Mutating a nanobody against ParE

The target was ParE, a plasmid stabilization system protein from Verrucomicrobiales: MSSFELTYLADQDLEGIALYTLERWDEDQADKYLSAFDTHFEEIAEGYLHTRSFFKHRDDVRFSKCQKHVVFHLVREDEPPLILAVFHESMELMSRLKNRLEELD

The starting binder was this nanobody: QVKLEESGGGLVQAGGSLRLSCAASGSTSNIKPMGWFRQAPGKEREFVADIYLIDDSTYYADSVKGRFTIYRDNYKNTVYLQMNSLKPEDTAVYYCNAEVILYGKEYWGQGTQVTVSS

The predicted pose of the binder on its target:
């Protein structure tokens, strides 16, 4: 049983980041940047990472920053946390997140 | 760089209604919620209501529930506060507020006076 899960689109986010970093950086730097996400997701799953609630009145949709990216996840009862999105901080975060939340319905 | 402009305040008799407007301009794409706070003379600024722009979910202070309604116009980056059954205790300067994700910045309007006479 995984400590966390990714949506299909979150996995696609990571694939895009991997392609970008491997094209622009040496392999060692790219590997460090990419592996930080795995560590970050594990920390989310263990509950030790300080994450912020997106909504004032509900605690399930949360976000945190990993390097230059913002990680959005969903806390679920009796299931691993679900990584919804990994967006570069310069993106239009609200419109992108809206699409990801609509897919959960 | 978000600018907020309130309008719609004024003088009204107890039991009456007013609608406040707040128009947001500038770099508005990452605004998380917009809402209203109020401050009566000699009191601290208090939360009234907010709306999350991603899904239109709304939240109200207990003192205004059932009397006030917050909603928005998708076309104009404008949030409204419909205030019904107004009481003298609602007399205050009402401030529009917006919070941008990531940088923790809050933006405030200049305020609009609401006065409810008995």
């Amino acid at each position: 049983m995984s400590s966390f899960e990714l949506t299909y689109l979150a996995d696609q986010d990571l694939e895009g980041i991997a392609l970008y970093t491997l094209e622009r950086w040496d392999e060692d730097q790219a590997d460090k940047y990419l592996s930080a996400f795995d560590t970050h997701f594990e920390e989310i799953a263990e509950g030790y990472l300080h994450t912020r609630s997106f909504f004032k009145h509900r605690d399930d949709v949360r976000f945190s920053k990993c390097q230059k990216h913002v990680v959005f996840h969903l806390v679920r009862e009796d299931e691993p946390p679900l990584i919804l999105a990994v967006f570069h901080e310069s993106m239009e975060l609200m419109s992108r997140l809206k699409n990801r939340l609509e897919e959960l319905d | 760089q978000v600018k907020l402009e309130e309008s719609g305040g004024g003088l009204v008799q107890a039991g009456g209604s007013l609608r406040l407007s707040c128009a947001a301009s500038g770099s508005t794409s990452n605004i998380k919620p917009m809402g209203w706070f109020r401050q009566a003379p000699g009191k601290e600024r208090e939360f009234v209501a907010d709306i999350y722009l991603i899904d239109d979910s709304t939240y109200y202070a207990d003192s205004v529930k059932g009397r006030f309604t917050i909603y928005r116009d998708n076309y104009k980056n404008t949030v409204y506060l419909q205030m019904n059954s107004l009481k003298p205790e609602d007399t205050a300067v009402y401030y529009c507020n917006a919070e941008v994700i990531l940088y923790g910045k809050e933006y405030w309007g200049q305020g609009t006076q609401v006065t409810v006479s008995s």

The site combined a target loop, R52 to R58, with strand residues F63, V70 and F72, nearby E89, and helical L93, M94, L97, K98 and L101. Numbering ran sequentially along each chain, without an antibody scheme. All structures and outcomes were computational predictions, and nothing was measured. Each mutant was built on and compared with the incumbent, the best design so far.

P33D+I54V was predicted to strengthen binding and became the incumbent. In CDR1, proline had made no steady contact, whereas aspartate formed a salt bridge with target K56. In CDR2, the smaller valine gave up target F55 but kept target F54, L97 and K98 and added target M94 and L101. Either charge pairing or a better hydrophobic fit could have helped.

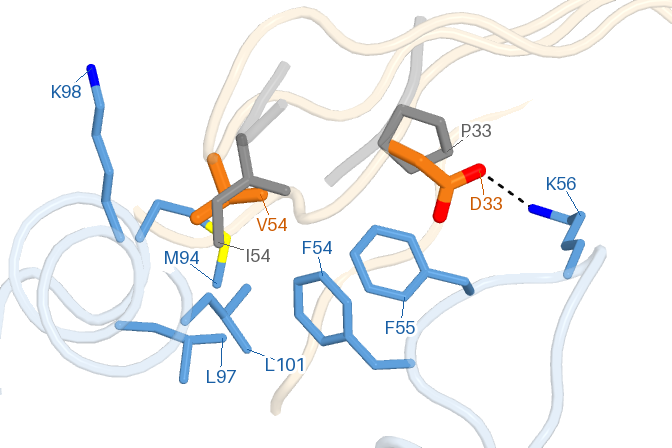
Binder I54V and P33D beside target F54, F55, K56, M94, L97, K98 and L101, with old side chains gray, new ones orange and target residues blue. Throughout, dashed lines are the polar contacts of just the one model drawn; a bond that most other predictions lack is treated as absent in the text.

With L53M+V100D, predicted affinity rose, and this mutant took over. Neither original residue had a steady contact. The flexible methionine in CDR2 reached target M94, while D100 in CDR3 made a backbone hydrogen bond to target R52. These gains apparently outweighed binder N30 losing target M91 and L93.

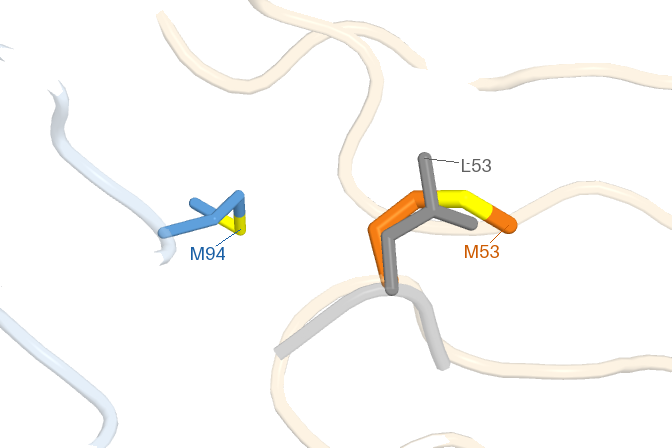
Binder L53M beside target M94.

Y52R+D55S was predicted to weaken binding greatly and was dropped. In CDR2, Y52 had lain against target F54 and F55 and hydrogen-bonded to the backbone of target K56, while D55 had no steady partner. The mutant could not be placed reliably, so its contacts were unknown. Losing the tyrosine and adding positive charge near a basic loop were plausible causes.

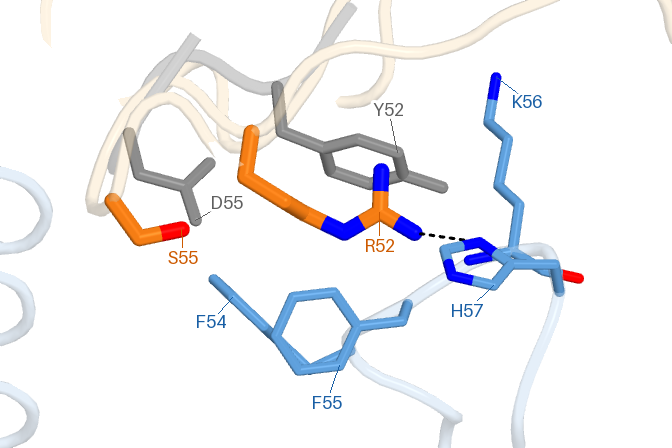
Binder Y52R and D55S with target F54, F55, K56 and H57.

For Y52H+D55M, the modelled interaction got much weaker, and the incumbent stayed. Again no trustworthy binding geometry emerged. Histidine's smaller, more polar ring may have been a poor substitute against the target's phenylalanines, although position 55 had also changed both times.

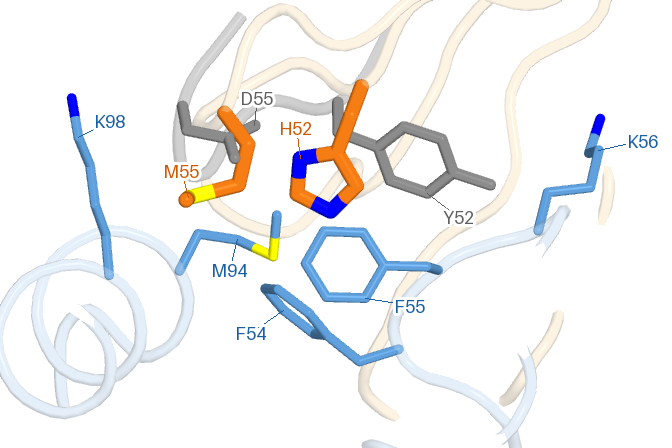
Binder Y52H and D55M with target F54, F55, K56, M94 and K98.

K32N+I101L lowered predicted affinity sharply and was not kept. Binder K32 had hydrogen-bonded to the backbone of target F54 and rested against target F54, F63 and M94. Asparagine kept only the packing on that phenylalanine 54. In CDR3, leucine preserved isoleucine's contacts with target F54, F63, F72 and M94 and added target L93. The losses therefore pointed toward position 32, where lysine's long hydrocarbon stem could serve as a packing surface.

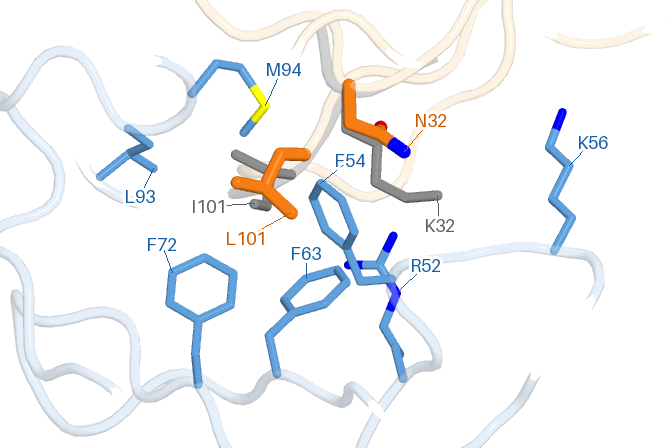
Binder I101L and K32N with target R52, F54, K56, F63, F72, L93 and M94.

I101T+L102G left predicted affinity about unchanged, so the incumbent remained. Threonine kept only target F63 from isoleucine's hydrophobic partners. Glycine gave up leucine's contact with target E89 but made a backbone hydrogen bond to target R52, and binder N30 regained target L93. Those gains may have offset the lost packing.

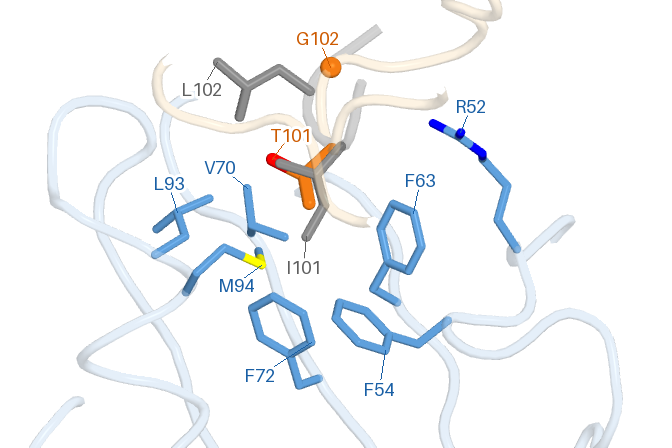
Binder I101T and L102G with target R52, F54, F63, V70, F72, L93 and M94.

D100E+I101F made the modelled interaction far weaker and was discarded. Position 100 lost its backbone bond to target R52, though binder L102 gained one. Phenylalanine added target V70 and L93, but binder K32 lost target F63 and M94, and binder V54 also lost M94. The large ring may have gained its contacts by displacing its neighbours.

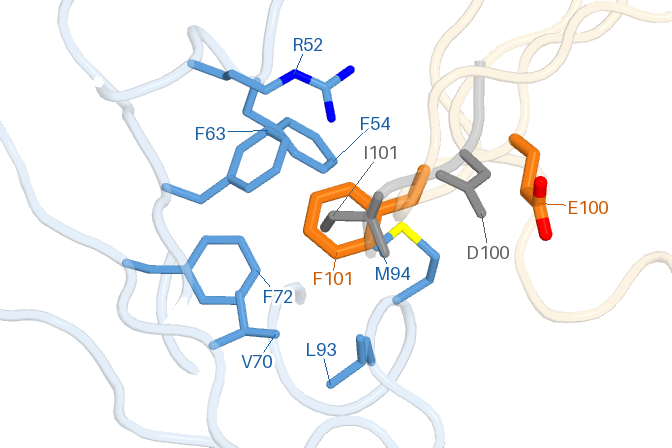
Binder I101F and D100E with target R52, F54, F63, V70, F72, L93 and M94.

D33P+M53L, restoring two starting residues, was predicted to weaken binding substantially and was rejected. Proline only grazed target K56 where aspartate had made a salt bridge, and leucine no longer reached target M94. Binder K32 also lost target F63 and M94, despite a new bond to the backbone of target S53. This supported keeping D33 and M53 without separating their contributions.

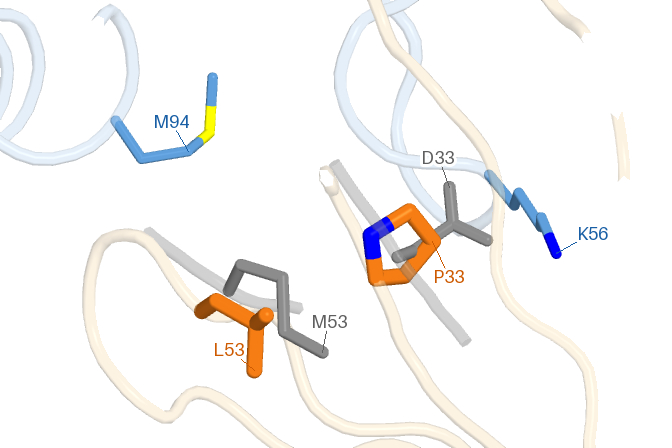
Binder D33P and M53L with target K56 and M94.

Predicted affinity fell steeply with D33S+Y52E, leaving the incumbent in place. Serine reduced the salt bridge with target K56 to a hydrogen bond. Glutamate kept tyrosine's contacts with target F55 and the K56 backbone but lost target F54. Moving the negative charge to position 52 apparently could not replace both the ion pair and the aromatic packing.

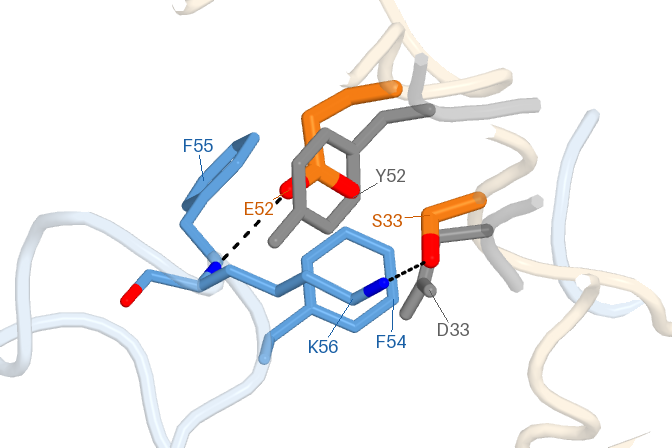
Binder Y52E and D33S with target F54, F55 and K56.

I101L+Y103D was predicted to strengthen binding and became the new incumbent. Leucine retained isoleucine's partners, added target V70 and made a backbone hydrogen bond to target R52. Binder Y103 had only brushed target K65 and E89, and aspartate had no steady contact. Elsewhere, binder D50 and N97 gained hydrogen bonds to target H57 and K56, respectively, and binder K32 no longer sat close to the like charge of K56. Leucine's different showing here suggested that K32N had caused the earlier loss, although Y103D could have contributed to this gain.

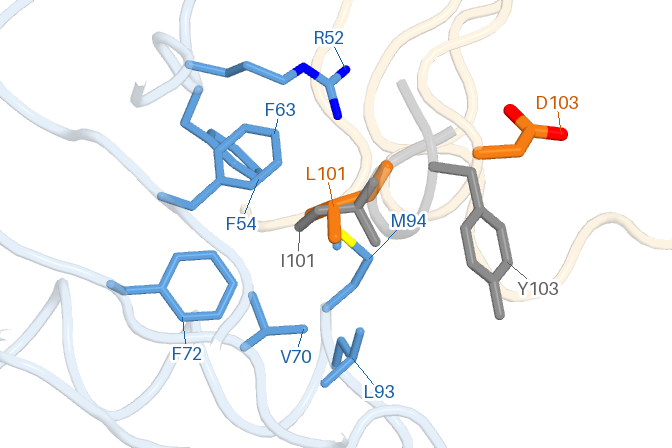
Binder I101L and Y103D with target R52, F54, F63, V70, F72, L93 and M94.

With K32H+G104A, the modelled interaction got much weaker, and neither mutation was retained. Histidine kept the backbone bond and packing at target F54 but, like asparagine, missed target F63 and M94. Position 104 in CDR3 remained at the fringe of target R52. Binder D50 switched its polar contact from target H57 to K56, and binder N97 lost its bond. Lysine's reach again seemed important.

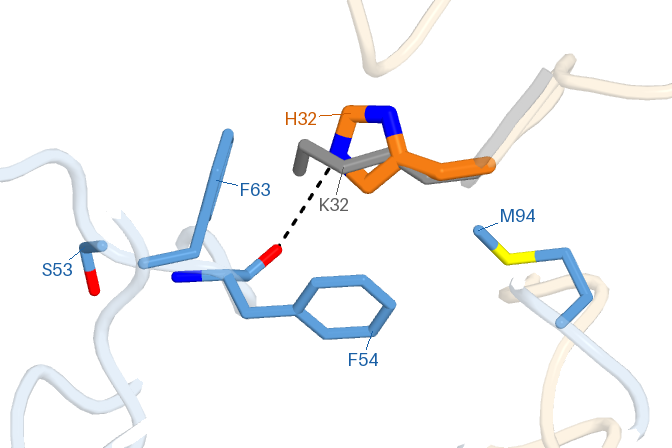
Binder K32H with target S53, F54, F63 and M94.

S57I+G104D lowered predicted affinity and was set aside. Both positions had been marginal, and both gained contacts: isoleucine in CDR2 packed against target F55, and aspartate formed a salt bridge with target R52. However, binder V54 lost target F55 and M94, and binder D50 traded its bond to target H57 for a salt bridge with K56. The additions may have disturbed the existing fit.

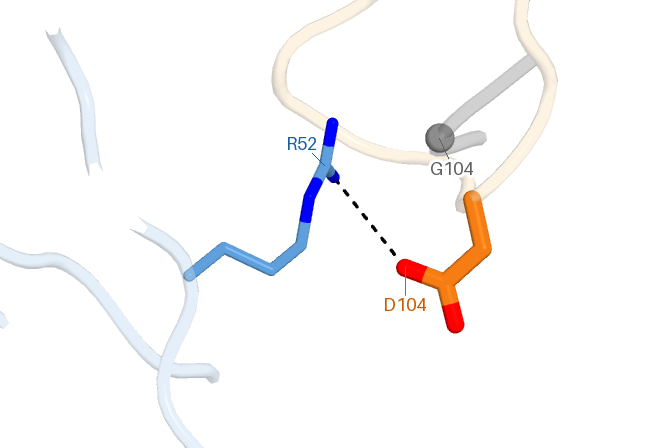
Binder G104D beside target R52.

E99W+E106W was predicted to weaken binding severely and went no further. In CDR3, E99 had formed salt bridges with target R52 and K56, and E106 with K56. No dependable complex was obtained for the mutant. Bulky, neutral tryptophans could not supply those ion pairs, which probably explained the loss.

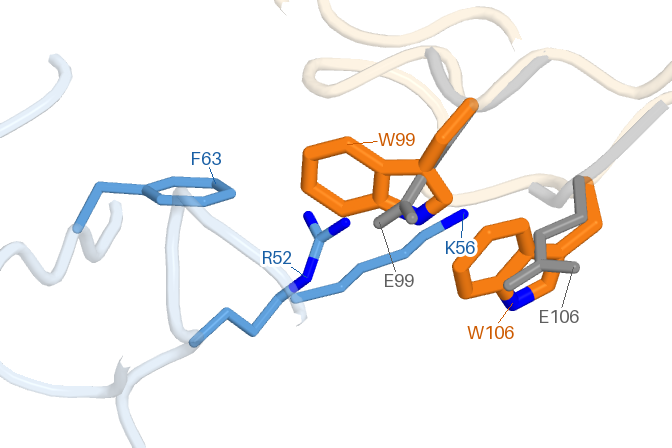
Binder E99W and E106W, with the mutant laid onto the incumbent's pose, beside target R52, K56 and F63.

Under V54W+Y59F, predicted affinity fell a long way, and the incumbent held. Tryptophan touched the same target residues as valine, which by now included F55, and phenylalanine still lay against target H57. Yet binder F47 lost its packing on H57, binder D50 lost its bond to it, and the backbone bond to target R52 shifted from binder L101 to G104. Tryptophan's bulk or the missing tyrosine hydroxyl may have unsettled the interface.

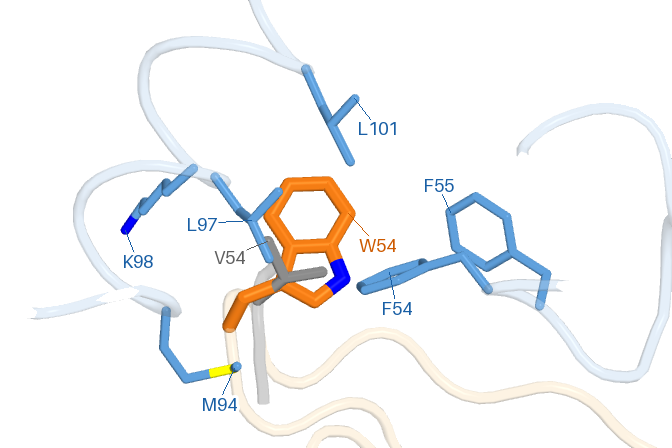
Binder V54W with target F54, F55, M94, L97, K98 and L101.

D50S+D100L made the modelled interaction weaker and was not adopted. In CDR2, D50 had packed against and hydrogen-bonded to target H57, which serine scarcely reached. Position 100 only skimmed target R52, before and after, and binder K32 lost target M94. The H57 contact may have mattered, as may removing two negative charges facing a basic loop.

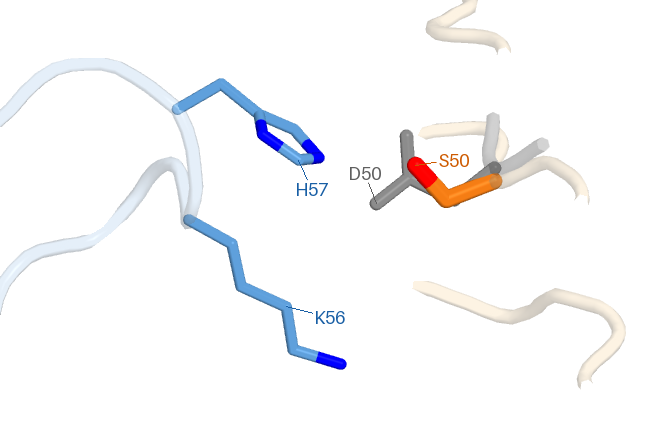
Binder D50S with target K56 and H57.

For D50T+V54F, the modelled interaction stayed about as strong, and the incumbent was kept. Threonine lost target H57, but binder Y52 gained a hydrogen bond to it, perhaps compensating. Phenylalanine kept all of valine's partners. In this combination, then, D50 was replaceable and binder position 54 accommodated an aromatic ring.

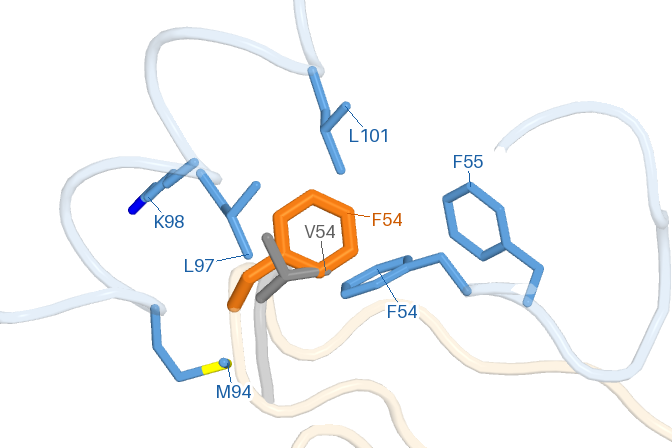
Binder V54F with target F54, F55, M94, L97, K98 and L101.

V54T+D100W brought a large fall in predicted affinity and was abandoned. Threonine, shaped like valine but polar, lost target F55 and L101. Tryptophan, like aspartate, hardly touched target R52. Binder K32 also lost target F63 and M94, and binder D50 its bond to target H57. A hydroxyl in a hydrophobic patch and the loss of an acid were both possible causes.

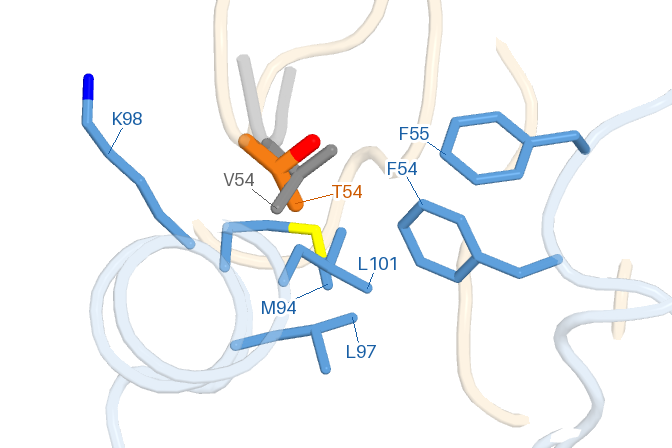
Binder V54T with target F54, F55, M94, L97, K98 and L101.

Y59Q+E99P was predicted to weaken binding greatly and was not carried forward. It removed the CDR2 ring lying against target H57 and the glutamate pairing with target R52 and K56. Proline may also have distorted CDR3, but the mutant's placement was too uncertain to tell.

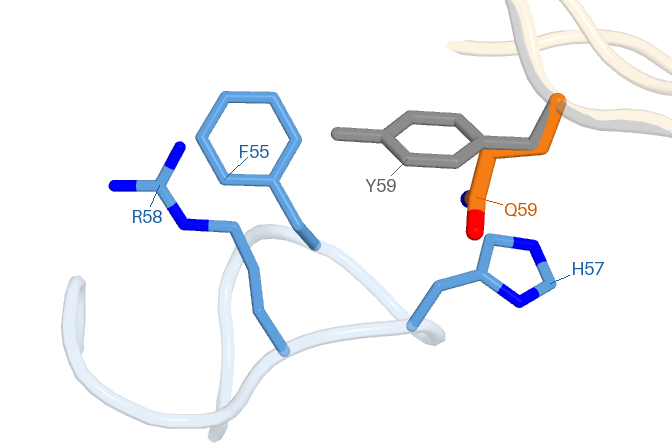
Binder Y59Q, with the mutant laid onto the incumbent's pose, beside target F55, H57 and R58.

The best design was thus P33D+L53M+I54V+V100D+I101L+Y103D, with a confidently modelled interface and predicted binding far stronger than at the start: QVKLEESGGGLVQAGGSLRLSCAASGSTSNIKDMGWFRQAPGKEREFVADIYMVDDSTYYADSVKGRFTIYRDNYKNTVYLQMNSLKPEDTAVYYCNAEDLLDGKEYWGQGTQVTVSS

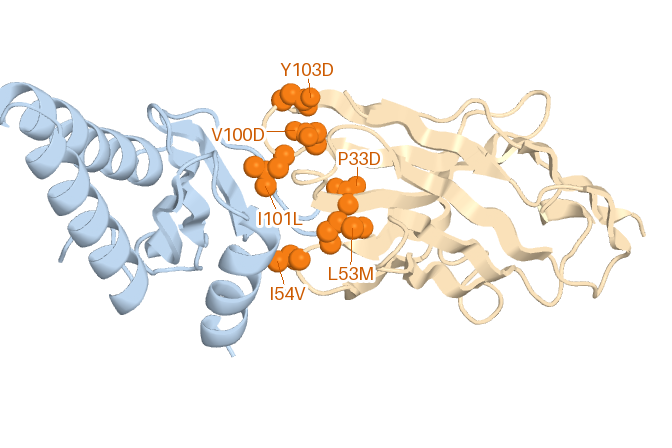
The whole final complex, with the target pale blue, the binder pale orange and side chains that differ from the start as orange spheres.

The predictions favored acids facing the target's basic loop: binder D33, E99 and E106 paired with target K56, and E99 also with target R52. Binder D100 made little direct contact in the end, but every mutant replacing it fared worse. Target H57 was held by binder F47, Y59 and the more replaceable D50.

On the hydrophobic surface, the predictions favored the long K32 across target F54, F63 and M94, and the aromatic Y52 against target F54 and F55. They also favored valine, or possibly phenylalanine, at binder position 54 against the helical residues, and leucine at binder position 101 against target F63, V70 and F72.

The changes to avoid were shortening binder K32, replacing Y52, removing the acids around target K56, and putting tryptophan or threonine at binder position 54 or phenylalanine at 101. Because mutations came in pairs, each assignment remained an inference. Added contacts did not ensure stronger predicted binding, particularly when neighbouring residues lost theirs.